# An antibody Fv against a DUF3263 domain-containing protein

The target, a DUF3263 domain-containing protein from Branchiibius hedensis: MSETRSNAESRPSMADLLAFERAWLGRRRDGAYDAAVRQEFGVTTVRHLQRVNALLDDPEAMALDPVTCRVLRSRRAAGMRQRG

The starting Fv, numbered sequentially along each chain: VH: EVQLQESGPSLVKPSQTLSLTCSVTGDYDIDNSWSWIRKFPGNKLEYMGYIAYDGYAYYHPSLKSRISITRDTSKNQYYLQLNSVTTEDTATYYCASSGGSVWGAGTTVTVSS VL: DIVLTQSPATLSVTPGDSVSLSCRASQSIGLNLHWYQQKSHESPRLLIKYADVLESGIPSRFSGSGSGTDFTLSINSVETEDFGMYFCQQSYSQPYTFGGGTKLEIK

The predicted pose of the binder on its target:
Amino acid sequence: MSETRSNAESRPSMADLLAFERAWLGRRRDGAYDAAVRQEFGVTTVRHLQRVNALLDDPEAMALDPVTCRVLRSRRAAGMRQRG
Amino acid sequence: EVQLQESGPSLVKPSQTLSLTCSVTGDYDIDNSWSWIRKFPGNKLEYMGYIAYDGYAYYHPSLKSRISITRDTSKNQYYLQLNSVTTEDTATYYCASSGGSVWGAGTTVTVSS
Amino acid sequence: DIVLTQSPATLSVTPGDSVSLSCRASQSIGLNLHWYQQKSHESPRLLIKYADVLESGIPSRFSGSGSGTDFTLSINSVETEDFGMYFCQQSYSQPYTFGGGTKLEIK
């Protein structure tokens, strides 16, 4: 029997969010980023970035992808949304 | 777990409007986008567009003049409307959740006189 | 539009063989490449997202690699249930596009 998970409880997971952000680390966050967020997660970029910011405070995120977390934490500390 | 099921006509005449419904059941995050993808004879897949949970819709540029993707969130249903169809619109039509994690079973539509 | 070219078109193997399927993009797409499996009379099933991230519930014999323009889906020790079509899909820029597919068939 396959494991069943509720979308409300498991989506998007920390792993899903980190995989997405890893794909964007070397790329400017422009209209293509906004479009990708909408298609992948169904939300606005503002909502998405709130989720990303929240996961960066969770030690499990660091265990999943320490390189991506360190880059994202550095950008948060600078207080600016990164473009390119 | 979420389940998707497409429904609609299996045969449509040229110049008519193709109307399909994606019915969503099970546990799912309301924060989602619902995509329409079609597969032509010969195994060519085309990403037609999506509707996000806030109602924003995206359409493939080649379809933009004749496609509409809408929803009724009270019924958990998502709709595809494709106007002025030709035989080149013959395909199997799928709906899918965000990121392609869950797909419906697909519905085959033939456009023929 | 970004064109994804899959090769080979058909790959004939015996269960137990290990195989690699290629997807090449017409321009760099970074890690924005995903792999789907579609068996006869079934809908597509997501296997790998973002080049190398295994989707939950997918057997570990599947793996992905590559970045930029060249991507590979690998299946270690093919099982009888693995025969079918494999498609790559890019999410780098709209419109999102699929490759033409590779048919994995029993020798």
């Amino acid at each position: 029997m396959s494991e069943t998970r509720s979308n409300a409880e498991s989506r998007p997971s920390m792993a899903d969010l980190l995989a997405f952000e890893r794909a964007w680390l070397g790329r400017r966050r422009d209209g293509a980023y906004d479009a990708a967020v909408r298609q992948e997660f169904g939300v606005t970029t503002v909502r998405h970035l709130q989720r990303v910011n929240a996961l960066l405070d969770d030690p499990e995120a660091m265990a999943l992808d320490p390189v991506t977390c360190r880059v994202l934490r550095s950008r948060r500390a600078a207080g600016m949304r990164q473009r390119g | 777990e979420v389940q998707l099921q497409e429904s609609g006509p299996s045969l449509v005449k040229p110049s008519q409007t193709l109307s399909l419904t994606c019915s969503v059941t099970g546990d799912y995050d309301i924060d989602n986008s619902w995509s329409w993808i079609r597969k032509f004879p010969g195994n060519k897949l085309e990403y037609m567009g999506y509707i996000a949970y806030d109602g924003y819709a995206y359409y493939h540029p080649s379809l933009k003049s004749r496609i509409s993707i809408t929803r009724d969130t009270s019924k958990n249903q998502y709709y595809l409307q494709l106007n002025s169809v030709t035989t080149e619109d013959t395909a199997t039509y799928y709906c899918a959740s965000s990121g392609g994690s869950v797909w419906g079973a697909g519905t085959t539509v033939t456009v023929s006189s | 539009d970004i064109v994804l070219t899959q090769s080979p078109a058909t790959l004939s193997v015996t269960p137990g063989d290990s195989v690699s399927l290629s997807c090449r993009a017409s321009q760099s797409i970074g890690l924005n490449l995903h792999w789907y499996q579609q068996k006869s009379h079934e809908s597509p099933r997501l296997l790998i997202k973002y080049a190398d991230v295994l989707e939950s519930g997918i057997p570990s014999r599947f793996s992905g690699s590559g970045s930029g323009t060249d991507f590979t889906l690998s299946i270690n020790s093919v099982e009888t249930e693995d025969f079918g079509m494999y498609f790559c899909q890019q999410s780098y820029s709209q419109p999102y596009t699929f490759g033409g597919g590779t048919k994995l068939e029993i020798k």

All structures and binding outcomes here are computed predictions, not measurements.

## The tyrosines and the surroundings of target Gln39

Trial 1 changes H:tyrosine 50 to leucine, L:tyrosine 50 to phenylalanine and L:tyrosine 92 to threonine (H: and L: mark the binder's heavy and light chains; target residues have no prefix). H:Tyr50 rests on Arg38 and Gln39, and L:Tyr92 on Arg27. L:Tyr50 covers Ala19, Phe20 and Ala23 and hydrogen-bonds to Glu40. Predicted binding verdict: greatly worsened. No reliable complex emerges, so the cost cannot be divided among the lost rings and hydroxyls.

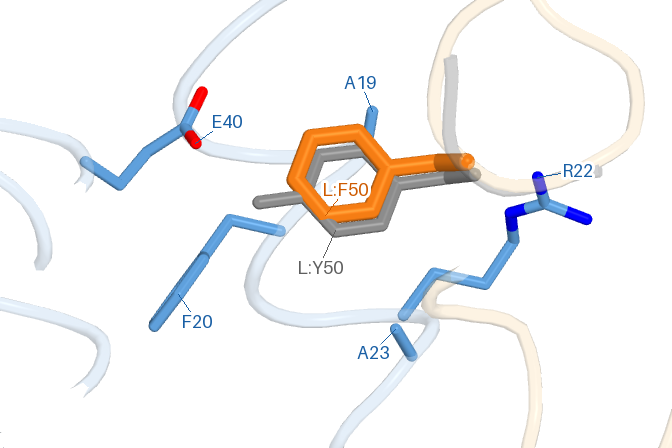
L:Tyrosine 50 to phenylalanine, overlaid on the earlier pose, with the old side chain gray, the new one orange and target Ala19, Phe20, Ala23 and Glu40 blue. Each close-up shows one of several predicted models, with close polar atoms joined by dashes; the text goes by what most predictions agree on, which may be fewer bonds.

Trial 2 changes H:aspartate 29 to valine, L:tyrosine 92 to leucine and L:tyrosine 96 to serine. H:Asp29 grazes Arg11 and Pro12, while the tyrosines lie against Arg27 and Gln39 respectively. With this variant, binding is expected to decrease relative to the running best, still the starting design. L:Leu92 meets Trp24 and Arg27, but L:Ser96 hardly reaches Gln39 and H:Val29 has no lasting partner. H:Ser98 picks up Gln39, which may not make up for H:Asp31 losing Val43 and its salt bridges to Arg47 and Arg51.

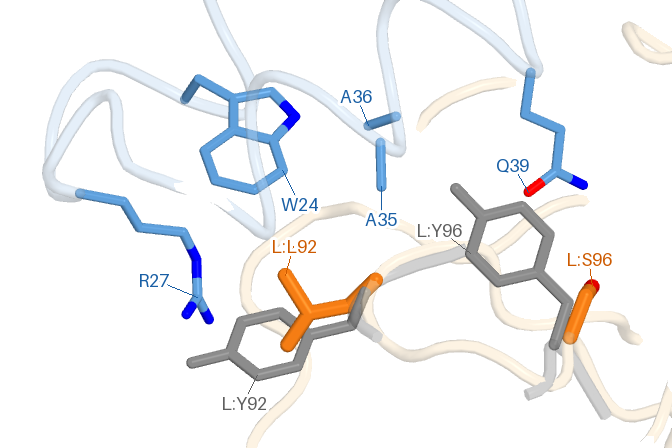
L:Tyrosine 92 to leucine and L:tyrosine 96 to serine, with target Trp24, Arg27 and Gln39.

Trial 3 changes H:serine 33 to arginine, H:serine 98 to leucine and L:leucine 31 to isoleucine. H:Ser33 hydrogen-bonds to the Gln39 backbone, H:Ser98 skims Gln39 through Gly42, and L:Leu31 leans on Arg22 and Ala23. Swap these in and the Fv ends up a far weaker binder in the prediction. Its placement is uncertain, but crowding is plausible where large residues replace serines near the target backbone.

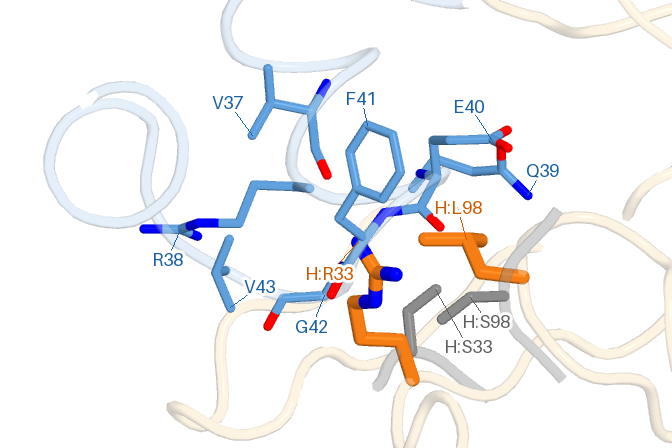
H:Serine 33 to arginine and H:serine 98 to leucine, overlaid on the earlier pose beside target Val37 through Val43.

## The heavy-chain loops and the helix around target Arg22

Trial 4 changes H:asparagine 32 to glycine, H:glycine 99 to serine and L:serine 93 to glutamate. H:Asn32 brushes Phe41 and Gly42, H:Gly99 brushes Gln39 and Glu40, and L:Ser93 has no regular partner. Predicted binding verdict: improved, and all three edits carry forward. H:Gly32 and H:Ser99 touch the target only lightly, L:Glu93 stays unengaged, and L:Tyr50 loses its hydrogen bond to Glu40. These contacts do not explain the gain.

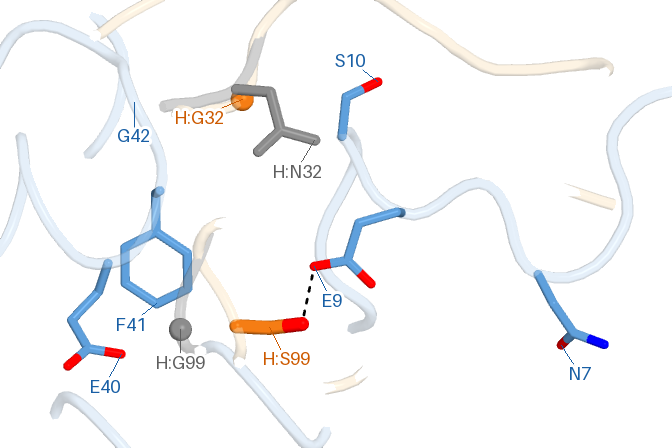
H:Asparagine 32 to glycine and H:glycine 99 to serine, with target Ser10, Glu40, Phe41 and Gly42.

Trial 5 changes L:leucine 31 to glutamine, L:lysine 49 to serine and L:glutamine 94 to arginine. L:Leu31 sits against Arg22 and Ala23, L:Lys49 forms a salt bridge with Asp16, and L:Gln94 hydrogen-bonds to Gln39. Once these edits are made, binding is expected to fall far below the running best. No dependable pose results. Removing a charge pair while making a nonpolar contact polar is one possible cause.

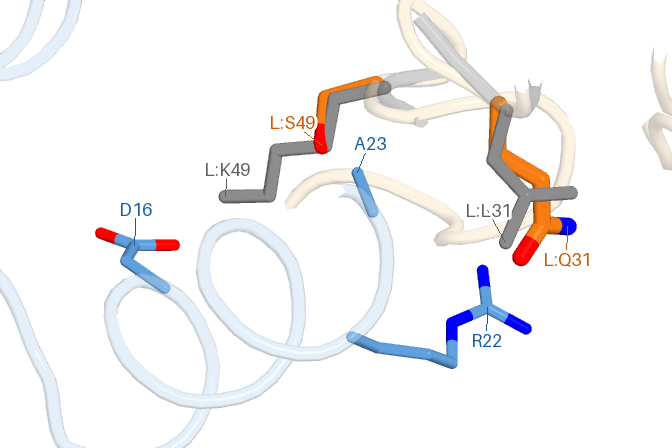
L:Leucine 31 to glutamine and L:lysine 49 to serine, overlaid on the earlier pose beside target Asp16, Arg22 and Ala23.

Trial 6 changes H:serine 98 to proline and L:leucine 31 to valine. The serine lightly touches Gln39 and Glu40, and the leucine spans Arg22 and Ala23. Swap in the pair and predicted binding ends up much weaker. The shorter L:Val31 keeps only Ala23, and H:Pro98 grazes Glu40. H:Ser99 gains a hydrogen bond to Glu40, but H:Tyr53 leaves Gly42 and Val43. Either valine's reduced reach or proline's constraint on the loop could be responsible.

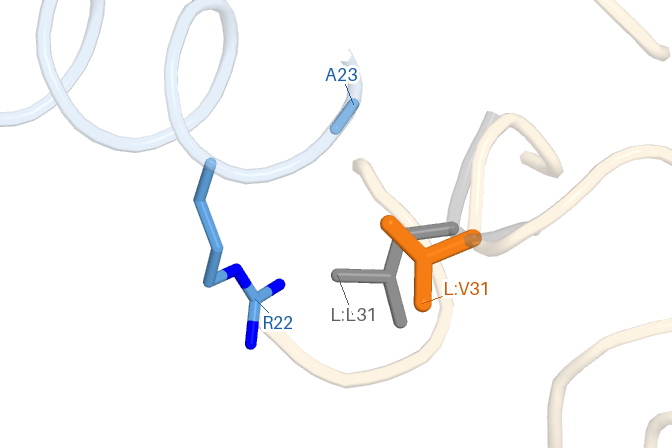
L:Leucine 31 to valine, with target Arg22 and Ala23.

Trial 7 changes H:serine 99 to tyrosine and L:aspartate 52 to isoleucine. H:Ser99 just reaches Glu40, while L:Asp52 forms a salt bridge with Arg22. Predicted binding verdict: worsened. H:Tyr99 settles against Arg11, Glu40 and Phe41, and L:Tyr50 regains its bond to Glu40. Arg22, however, loses both the salt bridge and its hydrogen bond with the L:Tyr50 backbone, which probably outweighs the added packing.

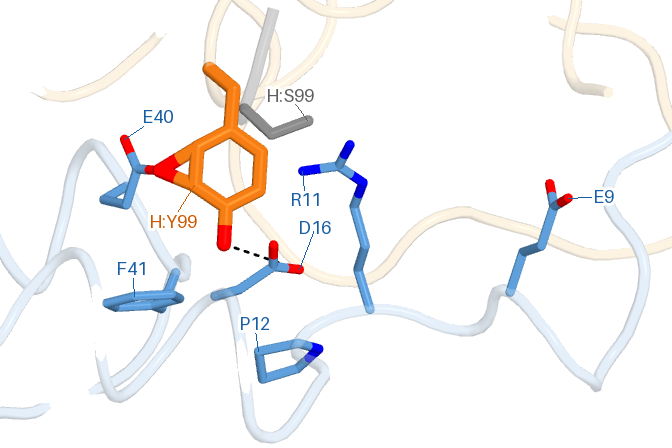
H:Serine 99 to tyrosine, with target Arg11, Glu40 and Phe41.

Trial 8 changes H:aspartate 29 to methionine and L:tyrosine 50 to threonine. H:Asp29 now lies against Ser10 and bonds to it through its own backbone, while L:Tyr50 covers Ala19, Phe20 and Ala23. For this variant, binding is expected to drop sharply relative to the running best. The Fv cannot be placed with confidence. Threonine is probably too small to cover that nonpolar patch, though the methionine may contribute.

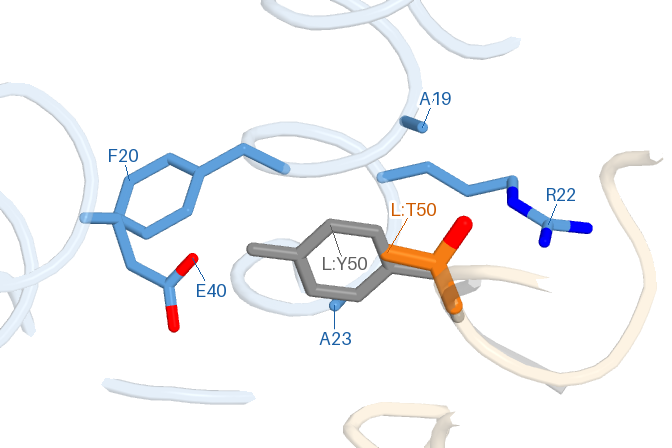
L:Tyrosine 50 to threonine, overlaid on the earlier pose beside target Ala19, Phe20 and Ala23.

## The target's amino terminus and its Arg38 to Val43 stretch

Trial 9 changes H:aspartate 27 to glutamate and H:tyrosine 56 to arginine. The aspartate skims Arg5 and Ala8, and the tyrosine lies against Arg38. Swap these in and the Fv is modelled as a weaker binder. H:Glu27 only brushes Asn7. H:Arg56 still meets Arg38, but puts a positive charge where an aromatic ring suited the target's cation, so repulsion is the likely cost.

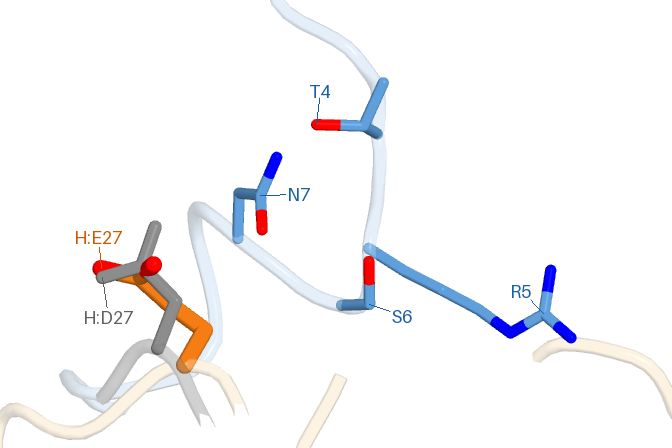
H:Aspartate 27 to glutamate, with target Thr4 through Asn7.

Trial 10 changes H:tyrosine 53 to serine, H:serine 97 to tyrosine and L:glutamate 55 to methionine. Only H:Tyr53 has consistent target contacts, resting on Gly42 and Val43. Predicted binding verdict: improved, and the three edits join the running best. H:Ser53 hydrogen-bonds to the Gly42 backbone through both its hydroxyl and its main chain, and H:Ser33 gains packing against Gln39. A small polar residue may fit this exposed backbone better than a ring. H:Tyr97 and L:Met55 form no lasting target contacts but could help indirectly.

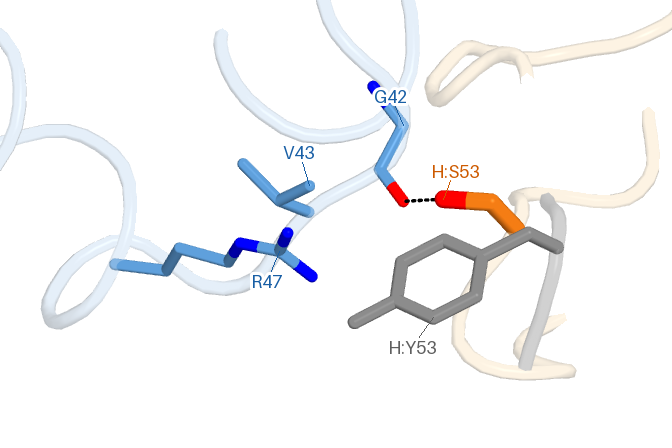
H:Tyrosine 53 to serine, with target Gly42, Val43 and Arg47.

## The target's Ala19 patch and Phe41 backbone

Trial 11 changes H:glycine 32 to leucine, L:tyrosine 50 to leucine and L:tyrosine 96 to arginine. H:Gly32 now shares a main-chain hydrogen bond with Phe41, L:Tyr50 covers the Ala19 patch and again bonds to Glu40, and L:Tyr96 rests on Gln39. With these edits, binding is expected to decrease greatly relative to the running best. No trustworthy arrangement is found, leaving lost aromatic surface and crowding near Phe41 as possible reasons.

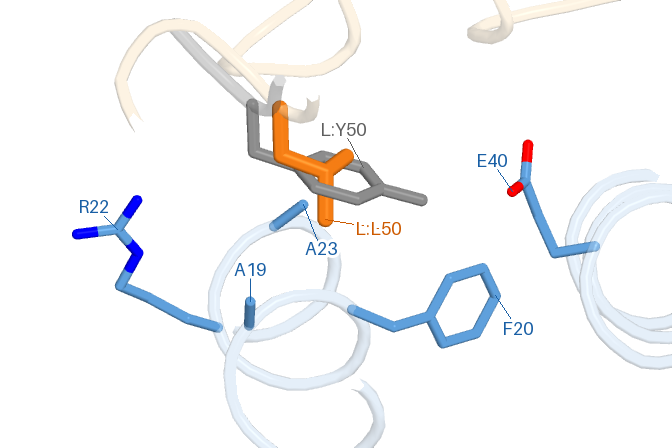
L:Tyrosine 50 to leucine, with target Ala19, Phe20, Ala23 and Glu40.

Trial 12 changes H:glycine 32 to asparagine, L:lysine 49 to asparagine and L:aspartate 52 to glutamate. The old residues engage the Phe41 backbone, Asp16 and Arg22 respectively. Swap in all three and computed binding ends up weaker. L:Glu52 preserves the salt bridge to Arg22, but the asparagines give up the Phe41 bond and the Asp16 bridge, the likelier sources of the loss. H:Tyr47 also loses its bond to Gln39, and Arg51 switches from H:Asp31 to H:Asp29.

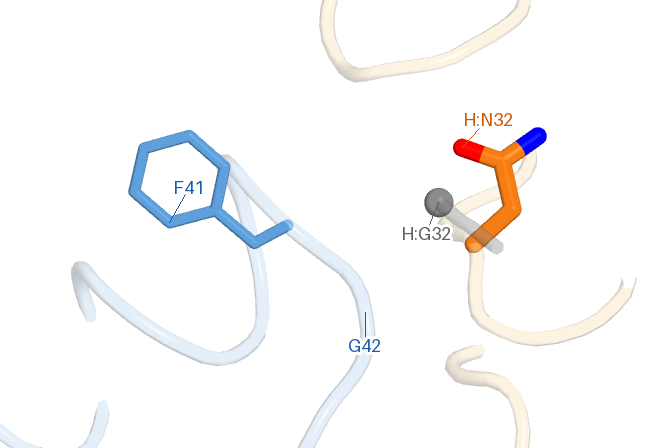
H:Glycine 32 to asparagine, with target Phe41 and Gly42.

Trial 13 changes H:tyrosine 50 to aspartate, L:tyrosine 50 to arginine and L:valine 53 to tyrosine. H:Tyr50 lies on Arg38 and Gln39, L:Tyr50 covers the Ala19 patch, and L:Val53 grazes Ala19 and Arg22. Predicted binding verdict: severely worsened. The new contacts cannot be read reliably, but charged groups are costly to bury and probably substitute poorly for the rings.

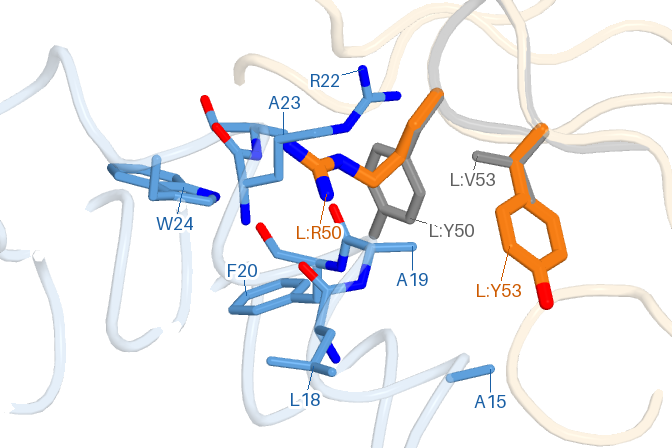
L:Tyrosine 50 to arginine and L:valine 53 to tyrosine, overlaid on the earlier pose beside target Ala19, Phe20, Arg22 and Ala23.

## The target backbone at Gln39, Glu9 and Arg11

Trial 14 changes H:serine 33 to histidine and L:aspartate 52 to asparagine. The serine nestles against Gln39 and bonds to its backbone, while the aspartate pairs with Arg22. Once this variant is considered, binding is expected to sink far below the running best. H:His33 keeps the backbone bond but shifts its packing to Phe41 and Gly42, and L:Asn52 offers Arg22 only a neutral hydrogen bond. H:Ser98 loses the Glu40 backbone and L:Lys49 loses Asp16. Despite new bonds elsewhere, added bulk and lost charge may unsettle the fit.

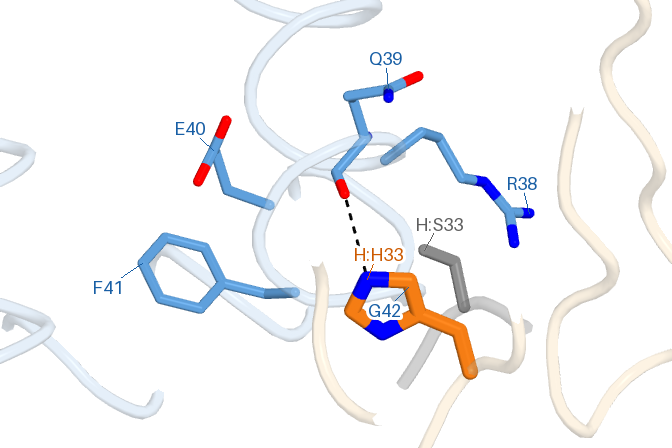
H:Serine 33 to histidine, with target Arg38 through Gly42.

Trial 15 changes H:aspartate 27 to leucine and H:serine 99 to lysine. H:Asp27 brushes Glu9, and H:Ser99 brushes Gln39 and Glu40. Swap these in and the Fv ends up a stronger predicted binder, so both edits are kept. H:Lys99 hydrogen-bonds to the backbone of Glu9 and Arg11, while H:Leu27 has no persistent partner. H:Tyr28 gains packing on Arg5 and H:Ser98 on Glu40, and L:Tyr92 adds a bond to Arg27, although H:Asp31 loses Arg47. Lysine's long reach to backbone carbonyls is a plausible benefit, but removing an acid near Glu9 may also help.

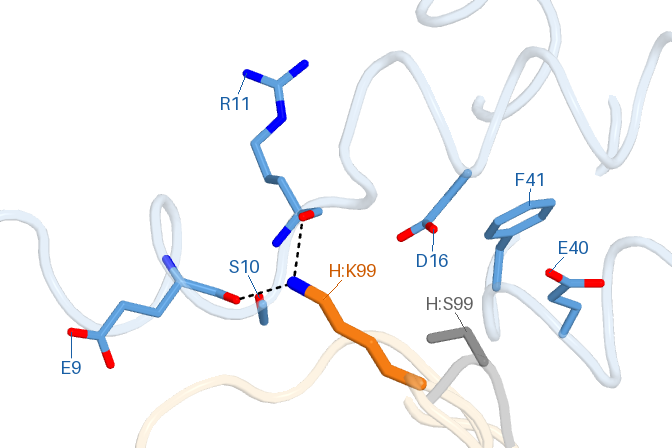
H:Serine 99 to lysine, with target Glu9, Ser10, Arg11 and Glu40.

Trial 16 changes H:serine 33 to aspartate, H:tyrosine 56 to leucine and L:leucine 31 to methionine. H:Ser33 holds the Gln39 backbone, H:Tyr56 flanks Arg38, and L:Leu31 meets Arg22 and Ala23. Predicted binding verdict: much worsened. No convincing complex forms. Ionized aspartate cannot donate a side-chain hydrogen bond as serine does, which may matter alongside the altered packing at the other two sites.

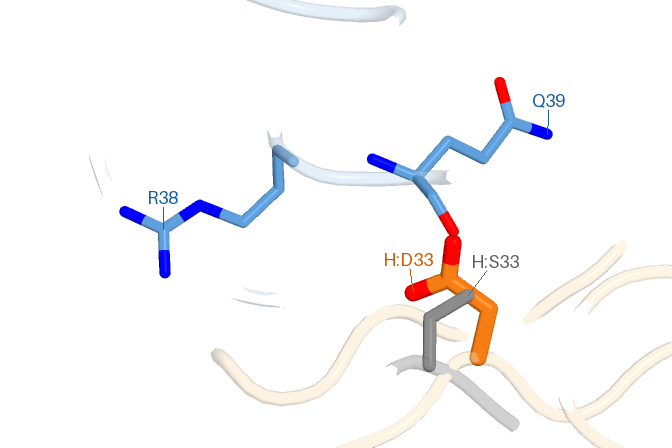
H:Serine 33 to aspartate, overlaid on the earlier pose beside target Arg38 and Gln39.

## The whole interface

The overall best, from trial 15, is predicted with a confident interface to bind far better than the start. It carries H:Leu27, H:Gly32, H:Ser53, H:Tyr97, H:Lys99, L:Met55 and L:Glu93.

Its sequence: VH: EVQLQESGPSLVKPSQTLSLTCSVTGLYDIDGSWSWIRKFPGNKLEYMGYIASDGYAYYHPSLKSRISITRDTSKNQYYLQLNSVTTEDTATYYCAYSKGSVWGAGTTVTVSS VL: DIVLTQSPATLSVTPGDSVSLSCRASQSIGLNLHWYQQKSHESPRLLIKYADVLMSGIPSRFSGSGSGTDFTLSINSVETEDFGMYFCQQSYEQPYTFGGGTKLEIK

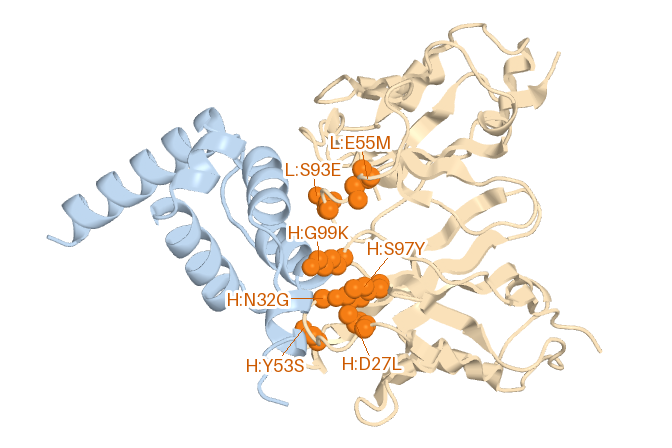
The final complex, with the target pale blue, the binder pale orange and side chains that differ from the start as orange spheres.

The predictions favor aromatic cover for the target's helices: L:Tyr50 on Ala19, Phe20 and Ala23 with its hydroxyl at Glu40, and H:Tyr50, H:Tyr56 and L:Tyr96 around Arg38 and Gln39. L:Tyr92 on Arg27 and L:Leu31 on Arg22 and Ala23 extend the packing. Opposite charges accompany it, with L:Lys49 at Asp16, L:Asp52 at Arg22, H:Asp54 at Arg38 and H:Asp31 at Arg51.

Along the backbone from Gln39 to Gly42, they favor small hydrogen-bonding residues, namely H:Gly32, H:Ser33, H:Ser53 and H:Ser98, with the long donor H:Lys99 reaching Glu9 and Arg11. They disfavor replacing the central tyrosines, breaking the salt bridges to Asp16 or Arg22, setting a cation beside Arg38, and putting bulk, charge or proline in place of H:Ser33 or H:Ser98. Because every trial combines edits, each preference at a single position remains an inference.